Designing a minibinder against a fasciclin domain

An isoleucine on one of the target's helices marked this site, offering its branched, nonpolar side chain where two binder helices converged. The target was a fasciclin domain-containing protein from an unclassified Chamaesiphon, possibly just one domain of it, and the binder had 67 residues. All structures and outcomes here were computed, and none was checked by experiment.

Target sequence: MASVFDTLLKFKDIEIFVTALQIADLDRTLNTAGEFTIFAPNNRAFTSLPKLTLQKLSQNSDLLTKLLSMHIIHGKLKHEDLLKMYDSGERKVARSSINGIQLEIDLNDGIKIGDSSILSVDASADNGIIYPIDRVIRKMGDGSWELGE

Starting binder sequence: DDYEKPFEFHIERFKKFKLVENLDDFLEEVKELIKDIKSEKDLSKEERKEFYKFVFQQLMEFLIKLQ

Predicted structure:
């Protein structure tokens, strides 16, 4: 089974996200020891970002790197694990991104992170799990992180 | 001999991407360029960082243009 980053490279509709990870040198991070869960926005999620948000990102590469890091958490958080948590009565699950931002995973109506919905679990990799998502994660519900509208 | 320094060669190559109007074609060129930069042994860490900052900017500006 391939690494999580090698598995990402096989996805057809996430090339913007993969390219951005490479520019930010996060592909190197994903090939280090340990396990990762990646919430991977598809290309449409990126092309639908507000113009103001894209302008901020174009002017500040550190901000883009910070945004990308929010999409990666340590460990394999399997879809099966989320289902078990739902069955146990949990409706919101917290996990920390690799850059220390608290992600709130909402289990009430499908699986959501902020405004982003998990589309499917397409791939399991040696060191991780990939969840395609339909929107770029730009804010958390508790207000701890926000990048434009 | 039209050899350029590796950094300047890659910058000039990337500037030609601005003629590309299609996202799929643009991303394909970016992927090939990143592959070449990662294999380029004559770039300093600072040059790589500056190149990647430039590519980030161009990618975001391309997405703005698509809207």
């Amino acid at each position: 089974m391939a690494s999580v980053f090698d598995t990402l490279l096989k996805f057809k509709d996430i090339e913007i996200f993969v390219t951005a990870l490479q520019i930010a040198d996060l592909d190197r991070t994903l090939n280090t020891a340990g396990e990762f869960t990646i919430f991977a926005p598809n290309n449409r999620a990126f092309t639908s970002l507000p113009k103001l948000t894209l302008q901020k990102l174009s002017q500040n590469s550190d901000l883009l790197t910070k945004l990308l890091s929010m999409h990666i958490i340590h460990g394999k958080l399997k879809h099966e694990d989320l289902l078990k948590m739902y069955d146990s009565g949990e409706r919101k699950v917290a996990r920390s991104s690799i850059n220390g931002i608290q992600l709130e995973i909402d289990l009430n109506d499908g699986i959501k992170i902020g405004d982003s919905s998990i589309l499917s679990v397409d791939a399991s990799a040696d060191n991780g799990i990939i969840y395609p998502i339909d929107r770029v994660i730009r804010k958390m519900g508790d207000g701890s992180w926000e990048l434009g509208e | 001999d039209d050899y350029e320094k590796p950094f300047e060669f890659h910058i000039e190559r990337f500037k030609k991407f601005k003629l590309v109007e299609n996202l799929d074609d643009f991303l394909e060129e970016v992927k090939e360029l990143i592959k070449d930069i990662k294999s380029e042994k004559d770039l300093s860490k600072e040059e790589r960082k500056e190149f990647y900052k430039f590519v980030f900017q161009q990618l975001m500006e391309f997405l703005i243009k698509l809207q």

That isoleucine was the target's Ile23. At the start, the binder's second helix ran along the target from Glu15 to Asp27, while its third helix covered Ile23 and the stretch from Thr47 to Leu64. Each variant introduced binder mutations into the baseline, the best design up to that point.

Variant 1. Phe56Thr outperformed the starting design in silico by a wide margin and became the baseline. The phenylalanine, on the third helix, had spanned the target's Ala20, Ile23, Ala24, Ser61 and Leu64, whereas threonine touched only Ser61 and Leu64. Meanwhile, binder Leu59 settled against target Ile23, and binder Lys38 gained a hydrogen bond to the backbone of target Gln22 and a salt bridge to Asp25. The ring had probably been too bulky to let its neighbors seat well.

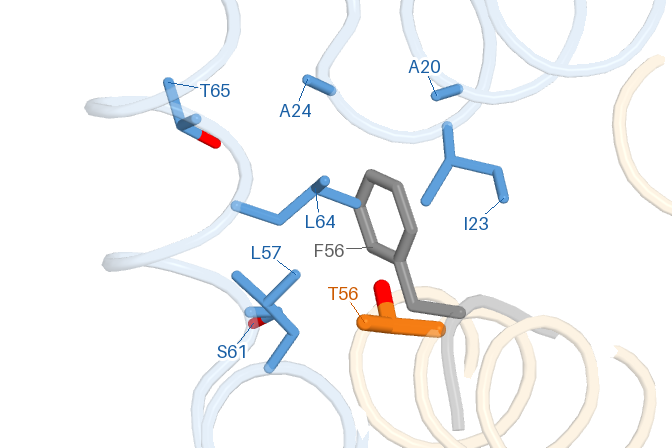
Phe56Thr near target Ala20, Ile23, Ala24, Ser61 and Leu64, with the old side chain in gray, the new one in orange and target residues in blue. These views use one predicted model apiece and draw its polar contacts as dashes; a bond that most other predictions lack is treated as absent in the text.

Variant 2. Leu27Lys/Gln57Lys was a far poorer predicted binder and was discarded. Leucine on the second helix had lain against the target's Glu15, Ile16 and Thr19, but lysine kept only Glu15. On the third helix, Lys57 rested on target Ser58, which glutamine had merely grazed. Binder Lys38 lost its backbone hydrogen bond, and binder Ile64 left target Gln55. Thinner nonpolar packing may have contributed in this background, but neither mutation could be blamed individually.

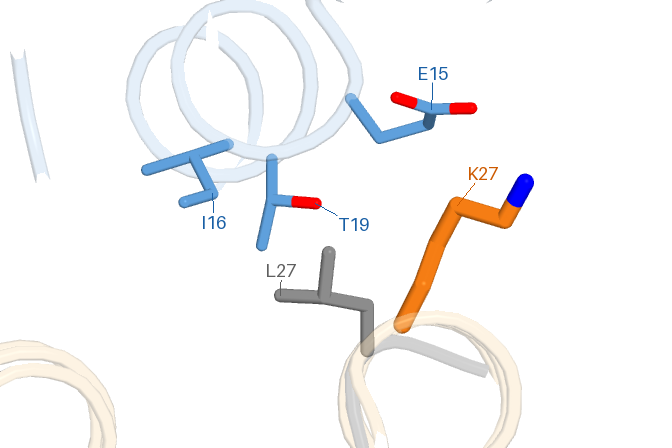
Leu27Lys beside target Glu15, Ile16 and Thr19.

Variant 3. With Tyr52Lys the modelled interaction got stronger, and the mutation was kept. Tyrosine on the third helix had only brushed the target's Ile23 and Ser61. Lysine lay against Ser61, formed a salt bridge with Asp62 and hydrogen-bonded to Thr65. A flexible chain ending in an amine apparently suited this polar edge better than a rigid ring.

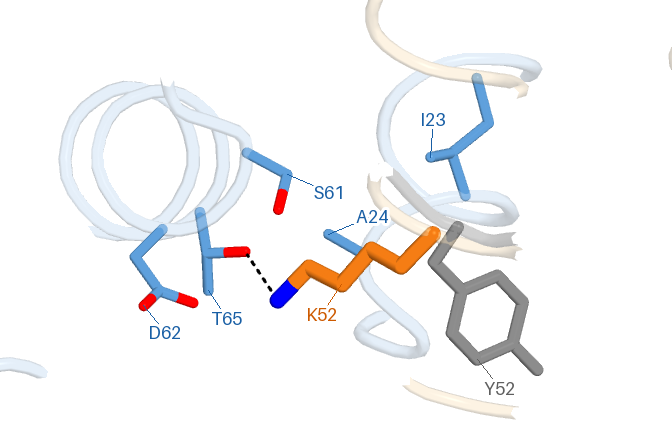
Tyr52Lys among target Ile23, Ala24, Ser61, Asp62 and Thr65.

Variant 4. Tyr3Trp/Lys31Gln came out level in the prediction, so the baseline stood. Position 3, in the binder's opening loop, had no lasting target contact with either ring. On the second helix, Gln31 made a hydrogen bond to target Thr19, where lysine had skimmed Thr19 and Gln22. An exposed hydrogen bond often just replaces one to water, which might explain the lack of gain.

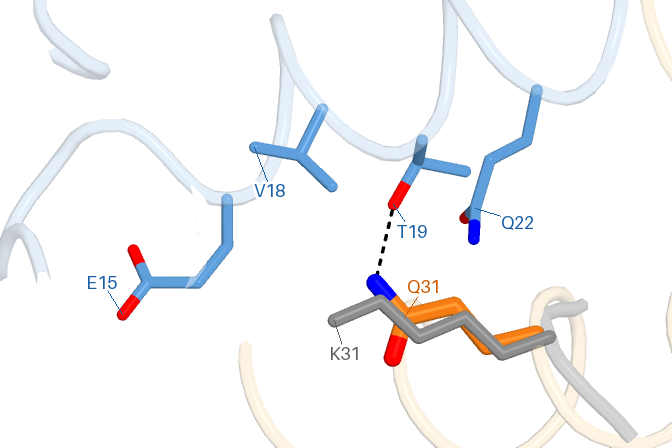
Lys31Gln near target Glu15, Val18, Thr19 and Gln22.

Variant 5. Lys38Arg/Val55Ala was computed to be favorable, and both mutations entered the baseline. Arginine on the second helix preserved lysine's salt bridges to target Asp25 and Asp27 and restored a hydrogen bond to the Gln22 backbone, despite approaching the target's like-charged Arg28. On the third helix, alanine touched target Ile23 as valine had. The guanidinium group's ability to serve several partners, or reduced crowding at Ile23, could each have helped.

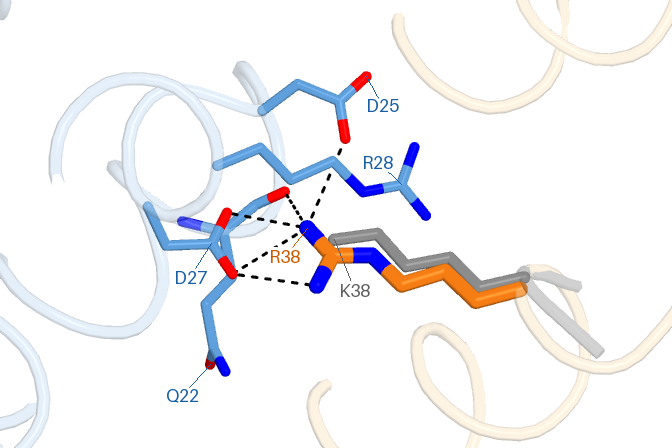
Lys38Arg with target Gln22, Asp25, Asp27 and Arg28.

Variant 6. Asp24Glu/Val30Ile/Met60Ala/Leu63Val left the modelled interaction about the same and was not adopted. On the second helix, Glu24 escaped the aspartate's proximity to negatively charged target Glu15, while Ile30 kept target Thr19 but lost Ile23. On the third, Ala60 retained target Ser58 but gave up methionine's contacts with Leu57 and Leu64, and Val63 added target Thr47 to Ile16 and Leu54. Binder Lys52 lost its salt bridge but reached target Ala24. Gains and losses may have cancelled.

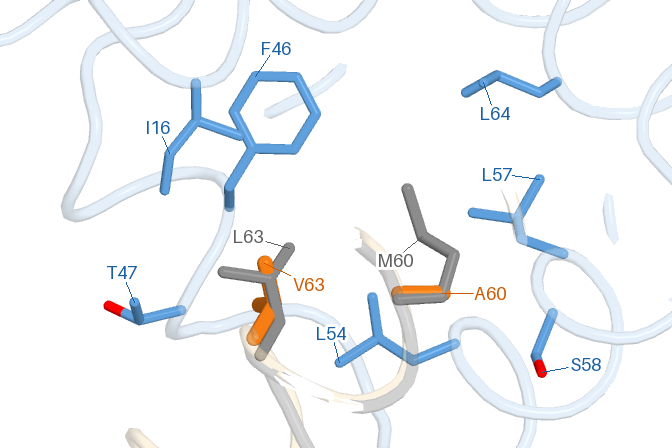
Leu63Val and Met60Ala near target Ile16, Phe46, Thr47, Leu54, Leu57, Ser58 and Leu64.

Variant 7. Phe26Met was computed to be neutral and was set aside. Neither side chain on this part of the second helix engaged the target consistently. Binder Asp24 no longer sat close to target Glu15, but relieving that like-charge pairing brought no evident benefit.

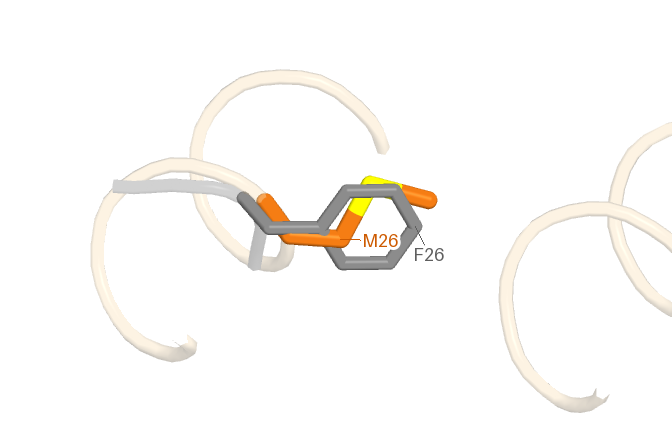
Phe26Met, with no target residue close enough to be drawn.

Variant 8. Ile34Val performed on a par with the baseline in silico, and isoleucine stayed. It had reached from the second helix to both Gln22 and Ile23 of the target, while the shorter valine met only Gln22. The loss was probably tolerable because other binder residues also covered Ile23.

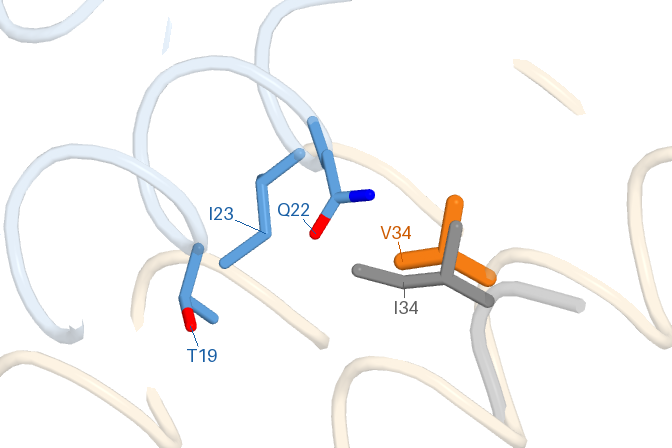
Ile34Val beside target Thr19, Gln22 and Ile23.

Variant 9. Leu23Gln/Gln57Glu/Leu59Lys/Leu63Pro fell far behind in the prediction and was dropped. No reliable binding arrangement emerged, so the new contacts were unknown. In the baseline, binder Leu23 had covered target Ile16, Leu59 had covered Ala20 and Ile23, and Leu63 had covered Ile16 and Leu54, with Gln57 just grazing Ser58. Polar or charged groups fit such greasy surfaces poorly, and proline tends to disrupt a helix. These were plausible causes, but they could not be separated.

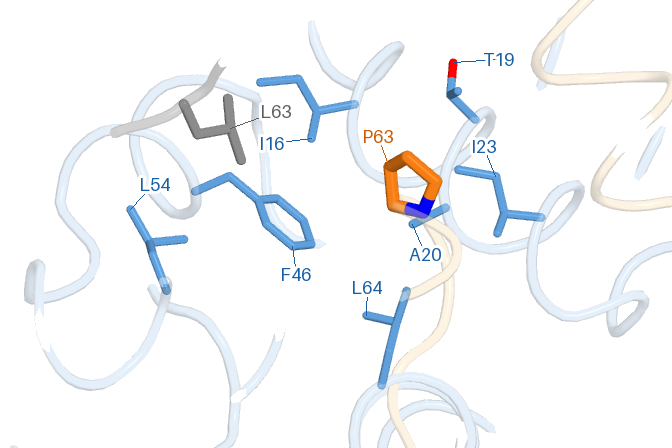
Leu63Pro laid onto the earlier design's pose, among target Ile16, Thr19, Ala20, Ile23, Phe46, Leu54 and Leu64.

Variant 10. Glu8Arg made no appreciable difference in silico and was not retained. It reversed a charge on the first helix, where neither residue had a steady partner on the target.

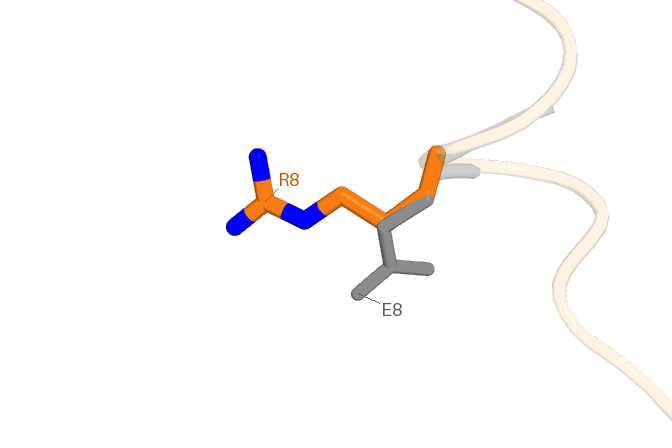
Glu8Arg, with no target residue within drawing range.

Variant 11. For Glu4Gly the predicted binding was essentially unchanged, as was the baseline. Glycine removed a charge and allowed more flexibility in the opening loop, but this position stayed out of the interface with either residue.

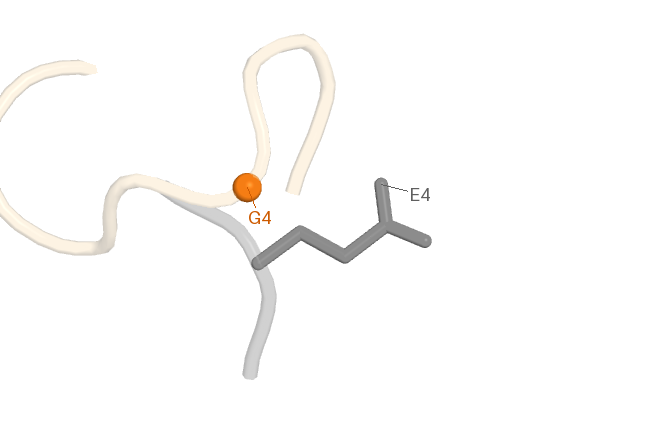
Glu4Gly, with no target residue near enough to appear.

Variant 12. Asp24Glu/Lys52Asn/Ala55Val/Leu66Phe underperformed in silico and was rejected. The short, neutral Asn52 only brushed target Ile23 and Ser61, forfeiting lysine's links to Asp62 and Thr65. Val55 still touched target Ile23, Phe66 leaned more fully on target Thr47 than leucine had, and Glu24 again avoided target Glu15. Losing the lysine was a reasonable suspect given variant 3, although the added bulk at position 55 or 66 could also have mattered.

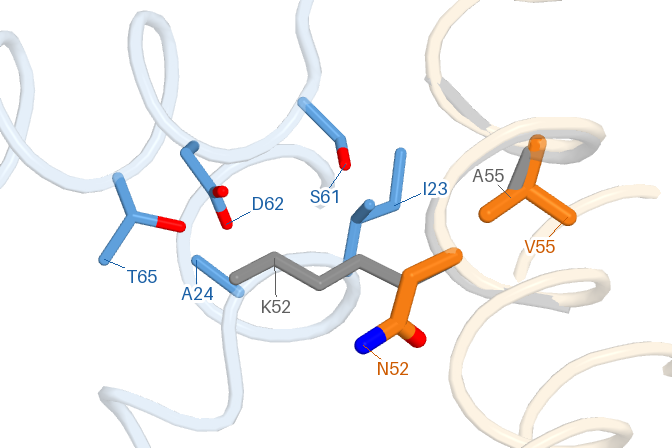
Lys52Asn and Ala55Val near target Ile23, Ala24, Ser61, Asp62 and Thr65.

Variant 13. Ile64Ala came out even in the prediction and was not carried forward. Isoleucine, late in the third helix, had contacted the target's Lys51, Leu54 and Gln55, and alanine kept only Leu54. Packing against the two polar side chains therefore seemed to contribute little.

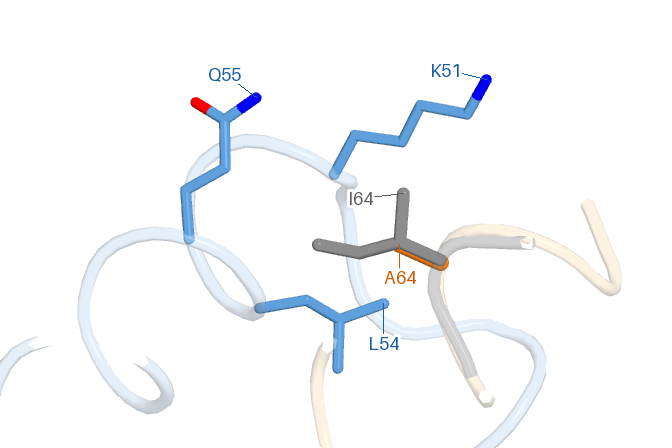
Ile64Ala facing target Lys51, Leu54 and Gln55.

Variant 14. Tyr3Trp/Phe14Leu/Phe51Leu/Phe54Glu came out ahead in the prediction and became the baseline. The positions lay in the opening loop and the first and third helices, and none held a steady target contact before or after. Binder Lys52 even lost its salt bridge to target Asp62. The contacts thus did not explain the gain. An effect on the binder's own fold was possible, with no single mutation identifiable as the cause.

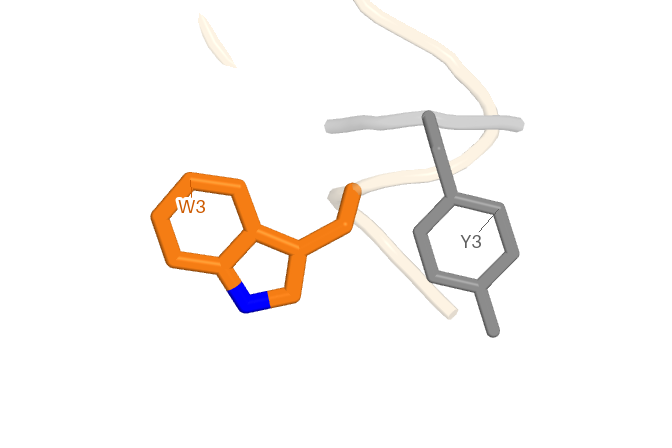
Tyr3Trp, with the old binder laid onto the new pose and no target residue close enough to be drawn.

Variant 15. Gln57Lys neither strengthened nor weakened the modelled interaction noticeably, and glutamine remained. Both side chains made only glancing contact with target Ser58. The mutation from variant 2 was therefore tolerated alone, at least in this baseline.

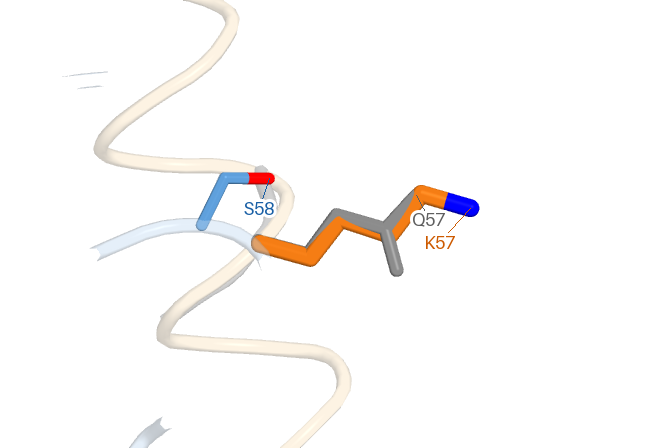
Gln57Lys next to target Ser58.

Variant 16. Leu27Lys/Leu66Glu roughly matched the baseline in silico and was not taken up. Lys27 again kept target Glu15 while losing Ile16 and Thr19, and Glu66 grazed target Thr47 as leucine had. Binder Leu23 now reached target Glu15 and binder Phe26 reached Thr19, perhaps compensating, although binder Ile34, Arg38 and Ile64 each lost some contact. The steep decline in variant 2 thus seemed to depend on the combination or the background.

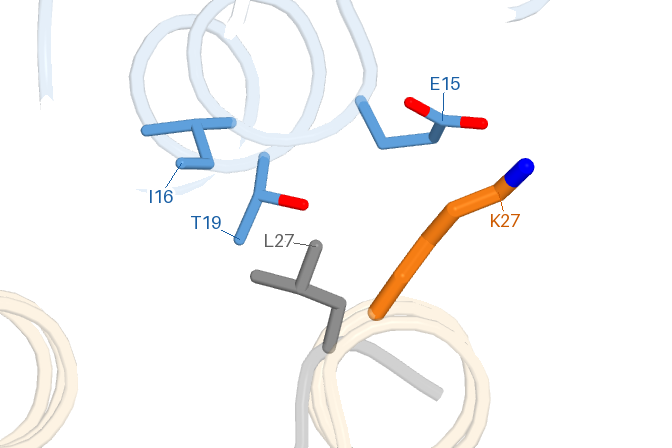
Leu27Lys alongside target Glu15, Ile16 and Thr19.

The best design overall was variant 14, a far better predicted binder than the start, with a confidently modelled interface. It carried Tyr3Trp/Phe14Leu/Lys38Arg/Phe51Leu/Tyr52Lys/Phe54Glu/Val55Ala/Phe56Thr.

Final binder sequence: DDWEKPFEFHIERLKKFKLVENLDDFLEEVKELIKDIRSEKDLSKEERKELKKEATQQLMEFLIKLQ

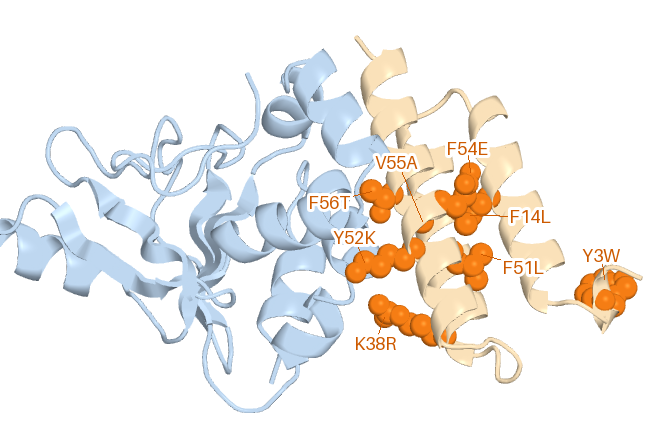
The whole final complex, with the target in pale blue, the binder in pale orange and side chains that differ from the start as orange spheres.

For this target, the predictions favored a nonpolar center with polar contacts around it. Binder Leu23, Leu59 and Leu63 covered the target's Ile16, Ala20, Ile23, Phe46 and Leu54, supported by binder Leu27, Val30, Ile34 and Met60. Smaller nonpolar residues were tolerated at binder positions 34 and 64 and, in combination, at 60 and 63. The clearest preference was for small threonine over phenylalanine at position 56, facing target Ser61 and Leu64, and the best design also had alanine at neighboring position 55.

At the edges, the predictions favored long, positively charged binder side chains: Arg38 toward target Asp25, Asp27 and the Gln22 backbone, and Lys52 toward target Ser61 and Thr65, with its Asp62 salt bridge apparently dispensable. Binder Gln67 hydrogen-bonded to the backbone of target Thr47 and Leu49, and binder Glu61 to target Ser58, though neither was varied. The computed results argued against aromatic bulk at positions 52 and 56, and against replacing the central leucines together with polar, charged or helix-breaking residues.